# Reading an antibody interface with a DUF4258 protein

The starting design was an antibody Fv set against the strands, loops and a helix of a DUF4258 domain-containing protein from the Patescibacteria group. All structures and binding outcomes here are predictions, with no experimental measurements behind them.

Target: MIHFTKYAEEKFDLLNKYKVYFTREQVEDAVKLPEKTGKKNGYLTARKDGIKVIYKREGNVIKIITFFPIK

Starting design: VH: QVQLQQSGPRLVRPSQTLSLTCAISGDSSPGNIYNLSWIRQSPSRGLEWLGRTILKFPGLDDYAVSVKSRITVNPDTSRNQFTLQLNSVTPEDTALYYCARIELDESDDGEETTYWGQGTLVTVSS VL: QSALTQPASVSGSPGQSITISCTGTSSDIGGGDTVSWYQQHPDKAPKVLLYEVKKRPSGVSSRFSGSKSGNTASLTISGLQAEDQADYHCSSWDDSDAEVFGGGTKLTVL

Predicted starting complex, target first:
């Protein structure tokens, strides 16, 4: 189960102001089928298709903390 | 410049609750993710991470197994501070307590910045 | 009973290089690139020297470098100076989202 935090939900509108148009499905896909994974300060990271996602796993729940464009 | 200022008692009796406060000054950015952590240090155990909360995400807390049943870390964004509560203390909880803040820039090449408080020596003794 | 193993002490002479090791398991150091190194002078809070194995914060001398291989991370201090005499701590995040520390290493500059 994937849950977006309130901050992560607000990132869609923020990024749109800067002409970065990610969809919820793209962010979820990056976590479900990543091209690259990692850890950072107790977070999990996933990268796919120019998106980096920072998330945590709590049991069966994945909580999307934030996401942003990468090169 | 971000600074962390600690406050709280220096002597606590066994079985009581240890409460420490870490006040953050100099900057607060709502766009950044930061861990708000407590670490303690004693001669017998060295540095020991106790737990953290993640600002903006109450309920995403992590605690060391050794203290998980007794500890809470609480952010207070309205006062720009966070607290440690450690219940049912014993003399083995005597240590120098530090708060820390780890900031993460939300960019591909972001630099991680860490700030530490000045430390508070807490003695647990009858 | 630190989760990560460091030598208790190391020593070196001014101008030399020294290396401090930090050994964990596949569940911490071996499971990701989250090793940090801290310098601590007497009666002072720890100061971050390196994070993410080898990244150096602004203001930290390039004499400090880091690496890791398998479950062992290393801090190398080149061109030793008297002010490098301090305690050095390593840490890593583990698979349970906890930070674990080494026991610390006292560096003496002779």
């Amino acid at each position: 189960m994937i849950h977006f935090t309130k901050y992560a939900e607000e990132k869609f509108d923020l990024l749109n102001k800067y002409k970065v148009y990610f969809t919820r499905e793209q962010v979820e896909d990056a976590v479900k089928l990543p091209e690259k994974t990692g850890k950072k300060n107790g977070y999990l990271t996933a990268r796919k298709d120019g998106i980096k996602v920072i998330y945590k796993r709590e049991g069966n729940v994945i909580k999307i903390i934030t996401f942003f464009p990468i090169k | 410049q971000v600074q962390l200022q600690q406050s709280g008692p220096r002597l606590v009796r066994p079985s009581q609750t240890l409460s420490l406060t870490c006040a953050i000054s100099g900057d607060s950015s709502p766009g950044n993710i930061y861990n708000l952590s407590w670490i303690r240090q004693s001669p017998s155990r060295g540095l020991e991470w106790l737990g953290r909360t993640i600002l903006k995400f109450p309920g995403l807390d992590d605690y060391a197994v050794s203290v998980k049943s007794r500890i809470t870390v609480n952010p207070d964004t309205s006062r720009n501070q966070f607290t440690l509560q450690l219940n049912s203390v014993t003399p083995e909880d005597t240590a120098l307590y530090y708060c820390a803040r780890i900031e993460l820039d939300e960019s591909d090449d972001g630099e991680e910045t860490t700030y530490w408080g000045q430390g508070t020596l807490v003695t647990v003794s009858s | 009973q630190s989760a990560l193993t460091q030598p208790a002490s190391v020593s070196g002479s001014p101008g030399q290089s020294i290396t401090i090791s930090c050994t964990g398991t596949s569940s911490d150091i071996g499971g990701g690139d989250t090793v940090s190194w801290y310098q601590q002078h007497p009666d002072k809070a720890p100061k971050v020297l390196l994070y993410e194995v080898k990244k150096r914060p602004s203001g930290v001398s390039s004499r400090f470098s880091g690496s890791k291989s398998g479950n062992t991370a290393s801090l190398t201090i080149s061109g030793l100076q008297a002010e490098d005499q301090a305690d050095y701590h390593c840490s890593s995040w583990d698979d349970s989202d906890a930070e674990v520390f080494g026991g610390g290493t006292k560096l003496t500059v002779l």

Numbering is sequential along each chain. Acidic binder residues faced target K11, K39, K40, R47 and K56, while both antibody chains gathered around target N41, G42 and Y43. Each step below modified the baseline, the best design so far, and was compared with it.

## Charged contacts in the CDR3 loops

Following heavy-chain E106Y, the target was predicted to be bound worse than by the baseline. This CDR-H3 glutamate had formed a salt bridge with target K11, hydrogen-bonded to target Y7 and T66, and rested against target F68. The variant could not be placed reliably, but tyrosine lacks the charge for that bridge.

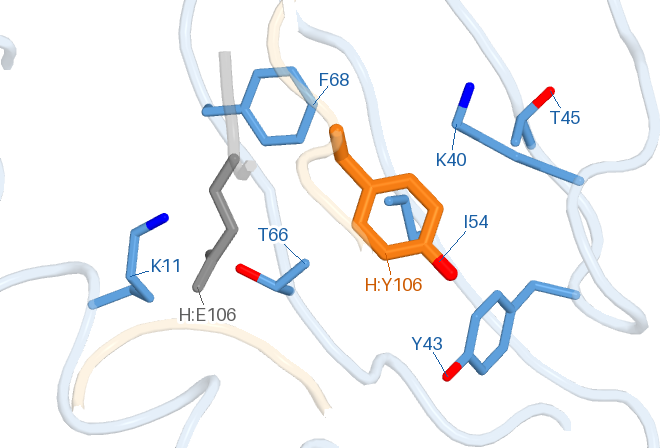
Heavy-chain E106Y, laid onto the earlier pose near target K11, T66 and F68, with the old side chain gray, the new one orange and target residues blue. Each close-up shows one of several predicted models, with close polar atoms joined by dashes; the text goes by what most predictions agree on, which may be fewer bonds.

Honestly, the heavy-chain E106I mutant looked like a setback in the predictions. Its pose was also uncertain. Isoleucine offers neither charge nor side-chain hydrogen bonds, and the two substitutions together suggest that this site favors a carboxylate over bulk.

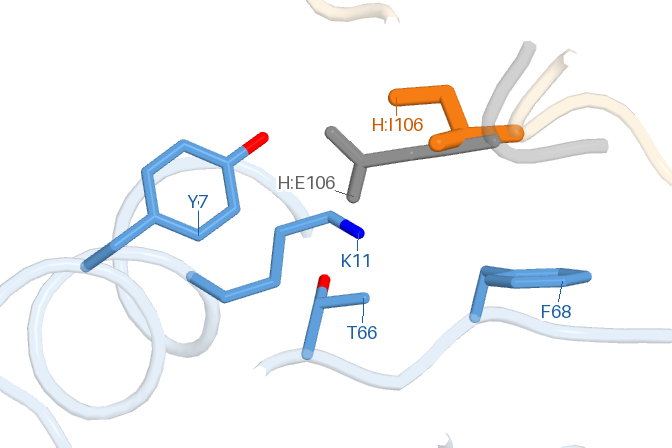
Heavy-chain E106I with target Y7, K11, T66 and F68.

Light-chain D97M rendered the binder less potent in predicted binding. The CDR-L3 aspartate had paired with target K56. Flexible, neutral methionine presumably gave up that attraction without adequate compensation, though no dependable pose showed this.

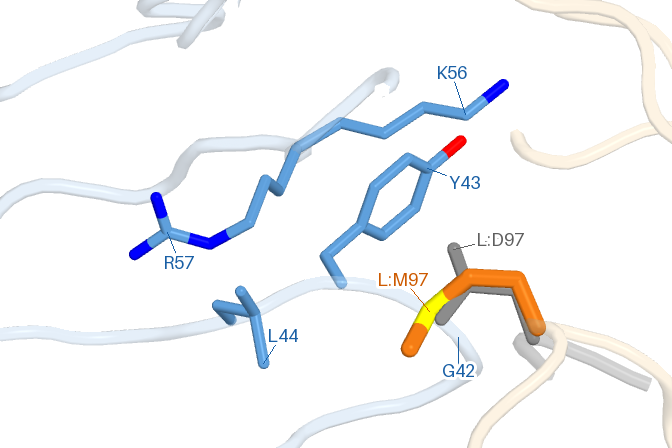
Light-chain D97M near target K56 and R57.

The computed outcome for heavy-chain D108Y, against the baseline, was a loss. In CDR-H3, the aspartate had bridged to target R47, lain against target I70 and hydrogen-bonded to the backbone of target K71. Losing the charge pair is a plausible cause, although the new geometry was unresolved.

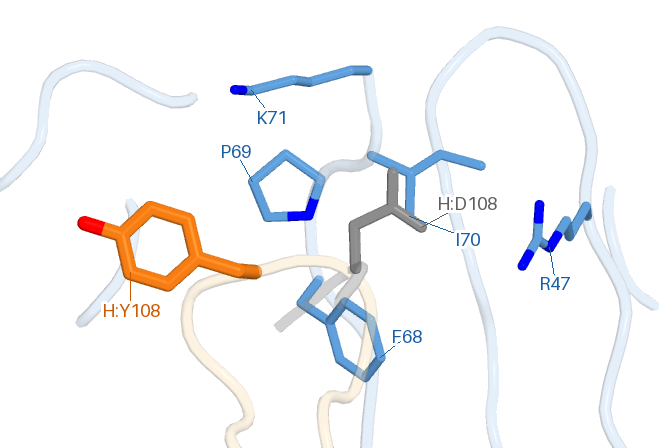
Heavy-chain D108Y with target R47, I70 and K71.

## CDR-H1 and CDR-H2

Bottom line on heavy-chain L60P: poorer predicted binding. The CDR-H2 leucine had nestled against target K63 and I65. Proline is shorter and constrains the backbone, so it may have spoiled the packing or the loop shape; the pose was too uncertain to say.

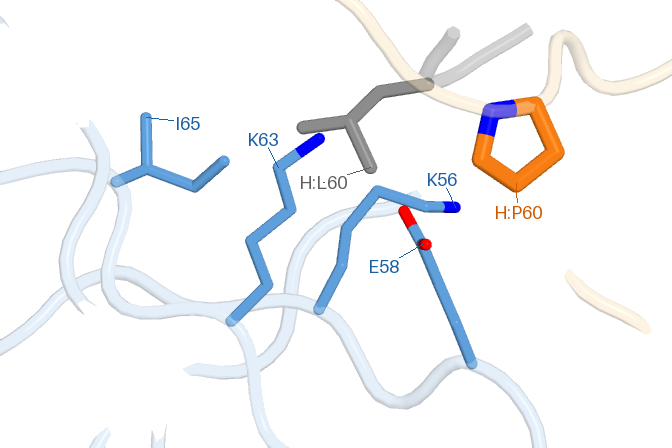
Heavy-chain L60P beside target K63 and I65.

Following heavy-chain N35R, the target was expected to be held less well. This CDR-H1 asparagine had hydrogen-bonded to target Y43 and the backbone of target N41. No trustworthy pose emerged, but a long, positive arginine probably fitted badly in its place.

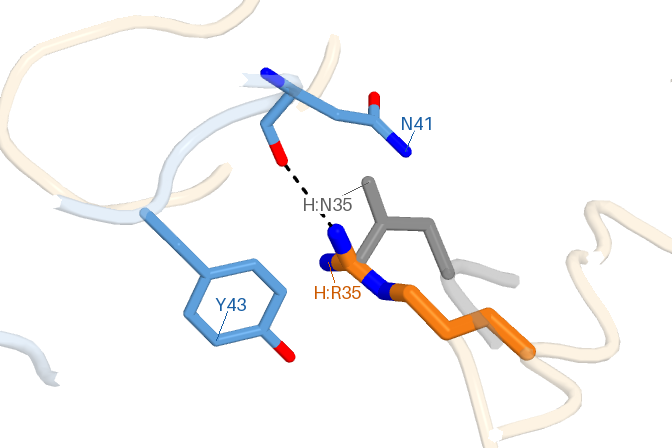
Heavy-chain N35R with target N41 and Y43.

Frankly, the heavy-chain G31T mutant looked like an improvement as modelled, and it became the baseline. The CDR-H1 glycine had made a backbone hydrogen bond to target Y7, whereas threonine held no consistent contact in this model. Elsewhere, light-chain K55 no longer sat near the like-charged target K40. The local contacts did not explain the gain.

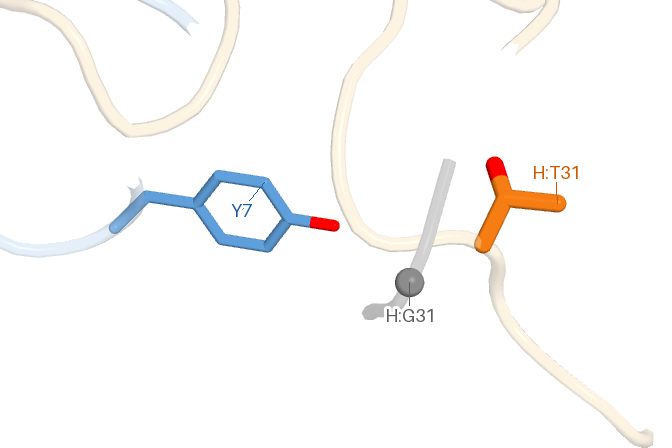
Heavy-chain G31T near target Y7.

Heavy-chain L60E made the binder less potent by prediction. Leucine had packed against target K56, K63 and I65. Glutamate gained a salt bridge with target K63 but approached the negative target E58. Together with the proline result, this suggests that leucine's nonpolar packing was worth keeping, even over a new charge pair.

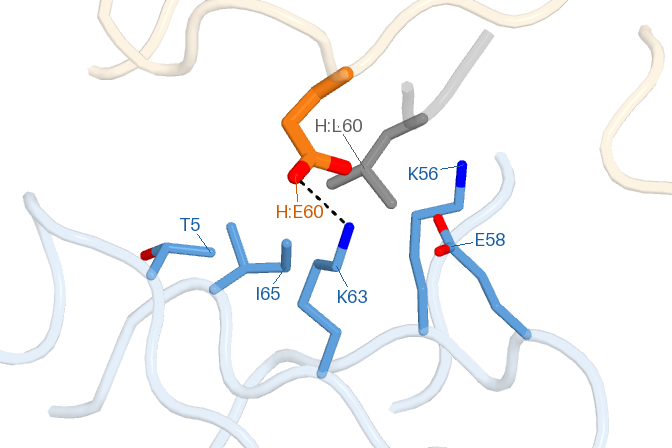
Heavy-chain L60E among target K56, E58, K63 and I65.

## Around target K40 and K56

The predicted outcome for heavy-chain E112N, relative to the baseline, was a loss. The CDR-H3 glutamate had formed a salt bridge with target K40 and a hydrogen bond with target N41. Asparagine only grazed them, probably because it is shorter and uncharged.

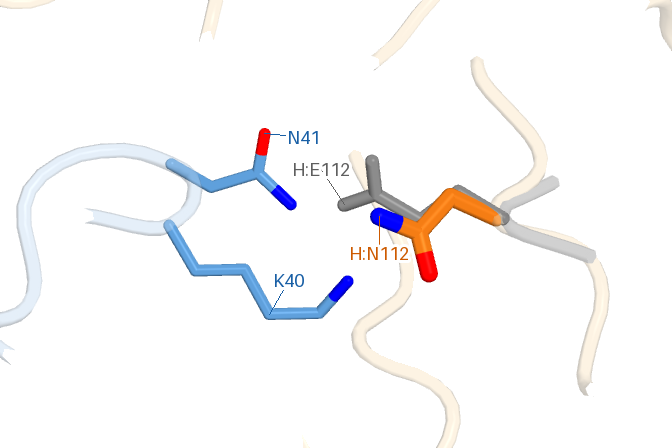
Heavy-chain E112N with target K40 and N41.

Bottom line on light-chain D97Y: greatly improved predicted binding, and a new baseline. The salt bridge with target K56 gave way to packing against that lysine and a hydrogen bond to the backbone of target R57. Several other contacts shifted, and heavy-chain R52 no longer lay near the like charge of target K56. Since methionine had fared worse here, the benefit probably came from tyrosine's combination of a flat ring and a hydroxyl.

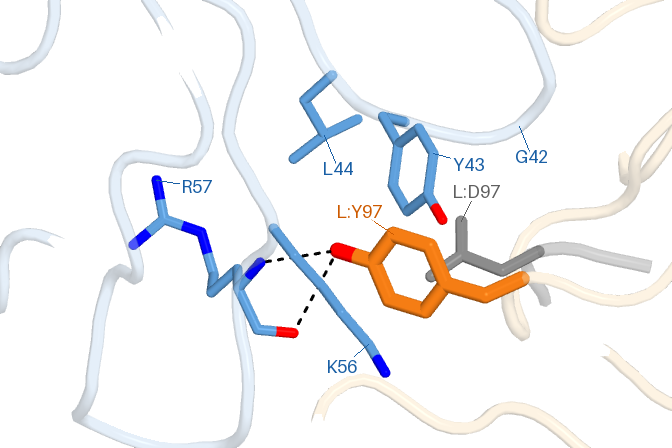
Light-chain D97Y beside target L44, K56 and R57.

## The target's helix and the surface around target Y43

Following heavy-chain N32R+F57E+I102T, the target was predicted to be bound better, and all three substitutions were carried forward. In CDR-H2, phenylalanine had leaned on target T5 and K6; glutamate kept the first contact and hydrogen-bonded to the backbone of target Y7. Heavy-chain position 32 lost its faint contact with target Y7, and position 102 still only brushed target N41. The new hydrogen bond may have helped, but no substitution was tested alone.

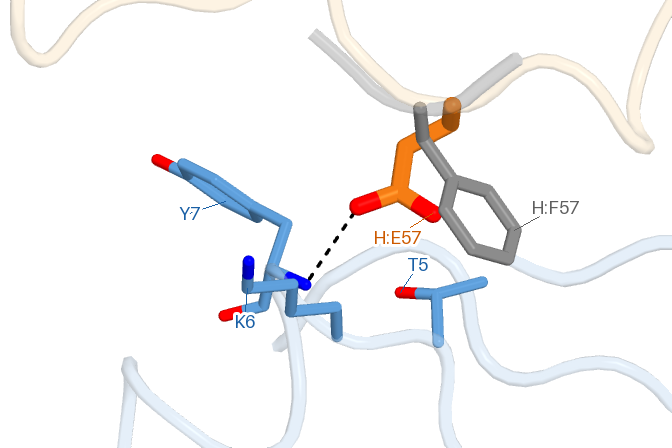
Heavy-chain F57E with target T5, K6 and Y7.

Honestly, the heavy-chain I54F + light-chain K54S+Y97D mutant looked like a large step backward in the predictions. Heavy-chain position 54 still met target Y43, and light-chain position 54 had no stable contact before or after. Aspartate at light-chain 97 lost the packing on target K56 and R57 and the backbone hydrogen bond. That reversal is the likeliest cause, given the earlier single substitution, though the others may have contributed.

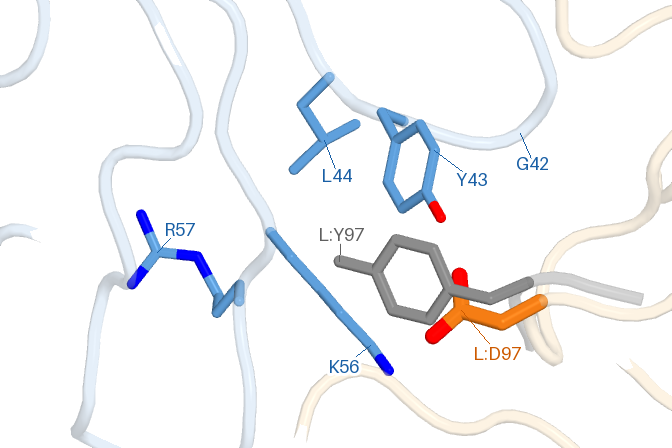
Light-chain Y97D near target G42, K56 and R57.

## CDR-L3

Light-chain E99L left the binder about as potent in modelled binding, and it was not kept. Neither side chain engaged the target steadily, which may explain the tolerance, although two heavy-chain contacts dropped away elsewhere.

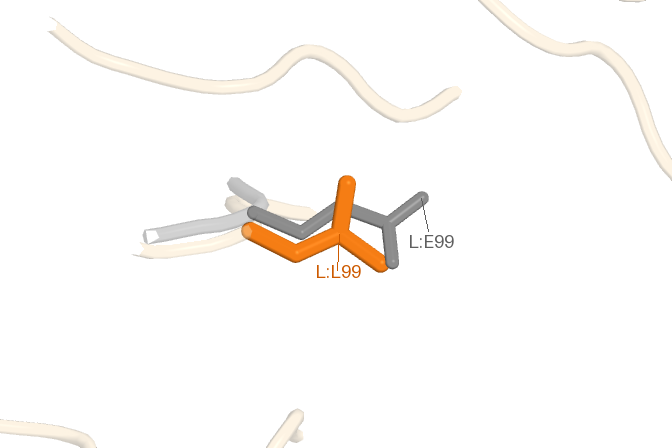
Light-chain E99L, with no target residue close enough to draw.

The computed outcome for light-chain W93L, compared with the baseline, was a large loss. Both residues lay against target N41 and G42, but leucine offers much less surface than tryptophan. Among other shifts, heavy-chain N35 lost its hydrogen bond to target Y43, and heavy-chain L104 left target N41. The broad ring may have seated this target loop for its other partners.

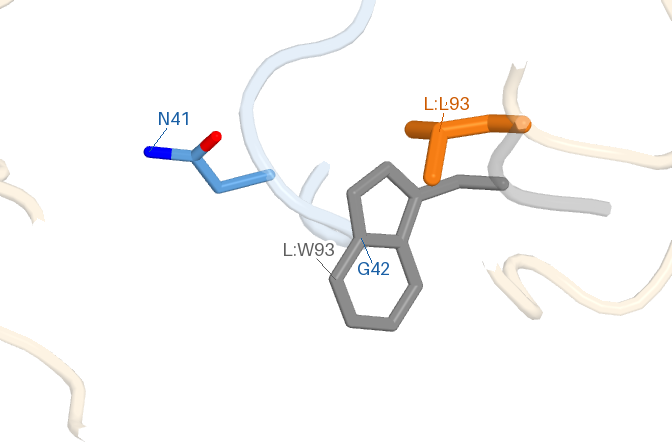
Light-chain W93L against target N41 and G42.

## The heavy chain at target N41 and Y43

Bottom line on heavy-chain I33V+R52F+E112N: far poorer predicted binding. The isoleucine had touched target Y7, the arginine had engaged target N41 and Y43, and the glutamate had held target K40 and N41. The variant had no reliable pose. Heavy-chain E112N had already been unfavorable alone, but the blame here could not be divided.

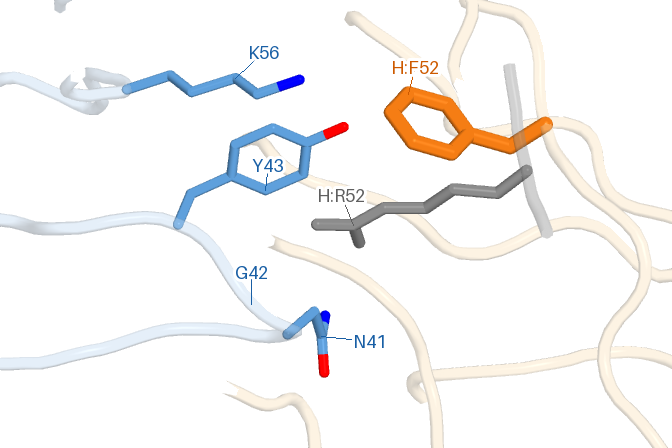
Heavy-chain R52F with target N41, G42, Y43 and K56.

Following heavy-chain R52Q, the target was expected to be bound worse than by the baseline. This CDR-H2 arginine had hydrogen-bonded to the backbone of target N41 while lying against target Y43. Glutamine made only glancing contact with either, suggesting that it lacked the reach.

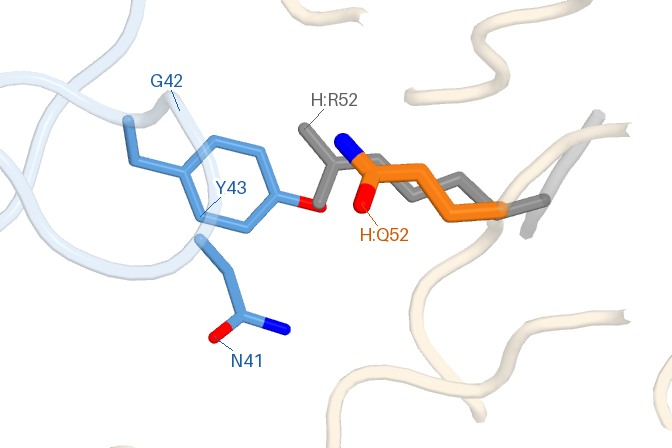
Heavy-chain R52Q near target N41, G42 and Y43.

In truth, the heavy-chain N35I mutant looked like a wash as computed, so the baseline stood. Hydrogen bonding and packing with target Y43 were exchanged for packing on target N41. Unlike arginine, a compact neutral residue could apparently make an even trade here.

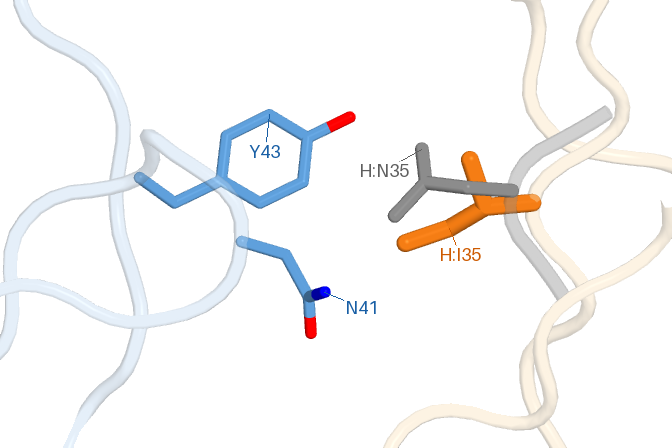
Heavy-chain N35I with target N41 and Y43.

## The whole interface

The best design in the series carried heavy-chain G31T+N32R+F57E+I102T and light-chain D97Y. It was predicted to bind far better than the start, and its interface was modelled with confidence. In that model, heavy-chain T31 made the backbone hydrogen bond to target Y7 originally seen with glycine.

Final design: VH: QVQLQQSGPRLVRPSQTLSLTCAISGDSSPTRIYNLSWIRQSPSRGLEWLGRTILKEPGLDDYAVSVKSRITVNPDTSRNQFTLQLNSVTPEDTALYYCARTELDESDDGEETTYWGQGTLVTVSS VL: QSALTQPASVSGSPGQSITISCTGTSSDIGGGDTVSWYQQHPDKAPKVLLYEVKKRPSGVSSRFSGSKSGNTASLTISGLQAEDQADYHCSSWDDSYAEVFGGGTKLTVL

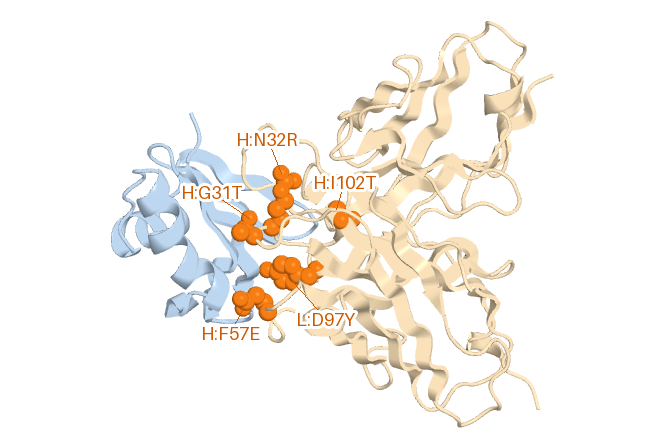
The final complex, with the target pale blue, the binder pale orange and side chains that differ from the start as orange spheres.

Against this target, the predictions favored acidic side chains at heavy-chain 106, 108 and 112, facing target K11, R47 and K40 respectively. They favored two light-chain aromatics: W93 over target N41 and G42, and Y97 along target K56 and R57. Heavy-chain 52 did best with a long hydrogen-bond donor and heavy-chain 60 with nonpolar leucine, while heavy-chain 35 accepted asparagine or isoleucine. Heavy-chain T31 was preferred for unclear reasons, and heavy-chain E57 was supported only as part of a group.

The changes to avoid, by these predictions, were neutralizing those CDR-H3 acids, shrinking the two aromatics or heavy-chain R52, and placing arginine at heavy-chain 35 or proline at heavy-chain 60. Nor did every lysine call for another acid: beside target K56 and K63, tyrosine and leucine respectively were favored over a salt bridge.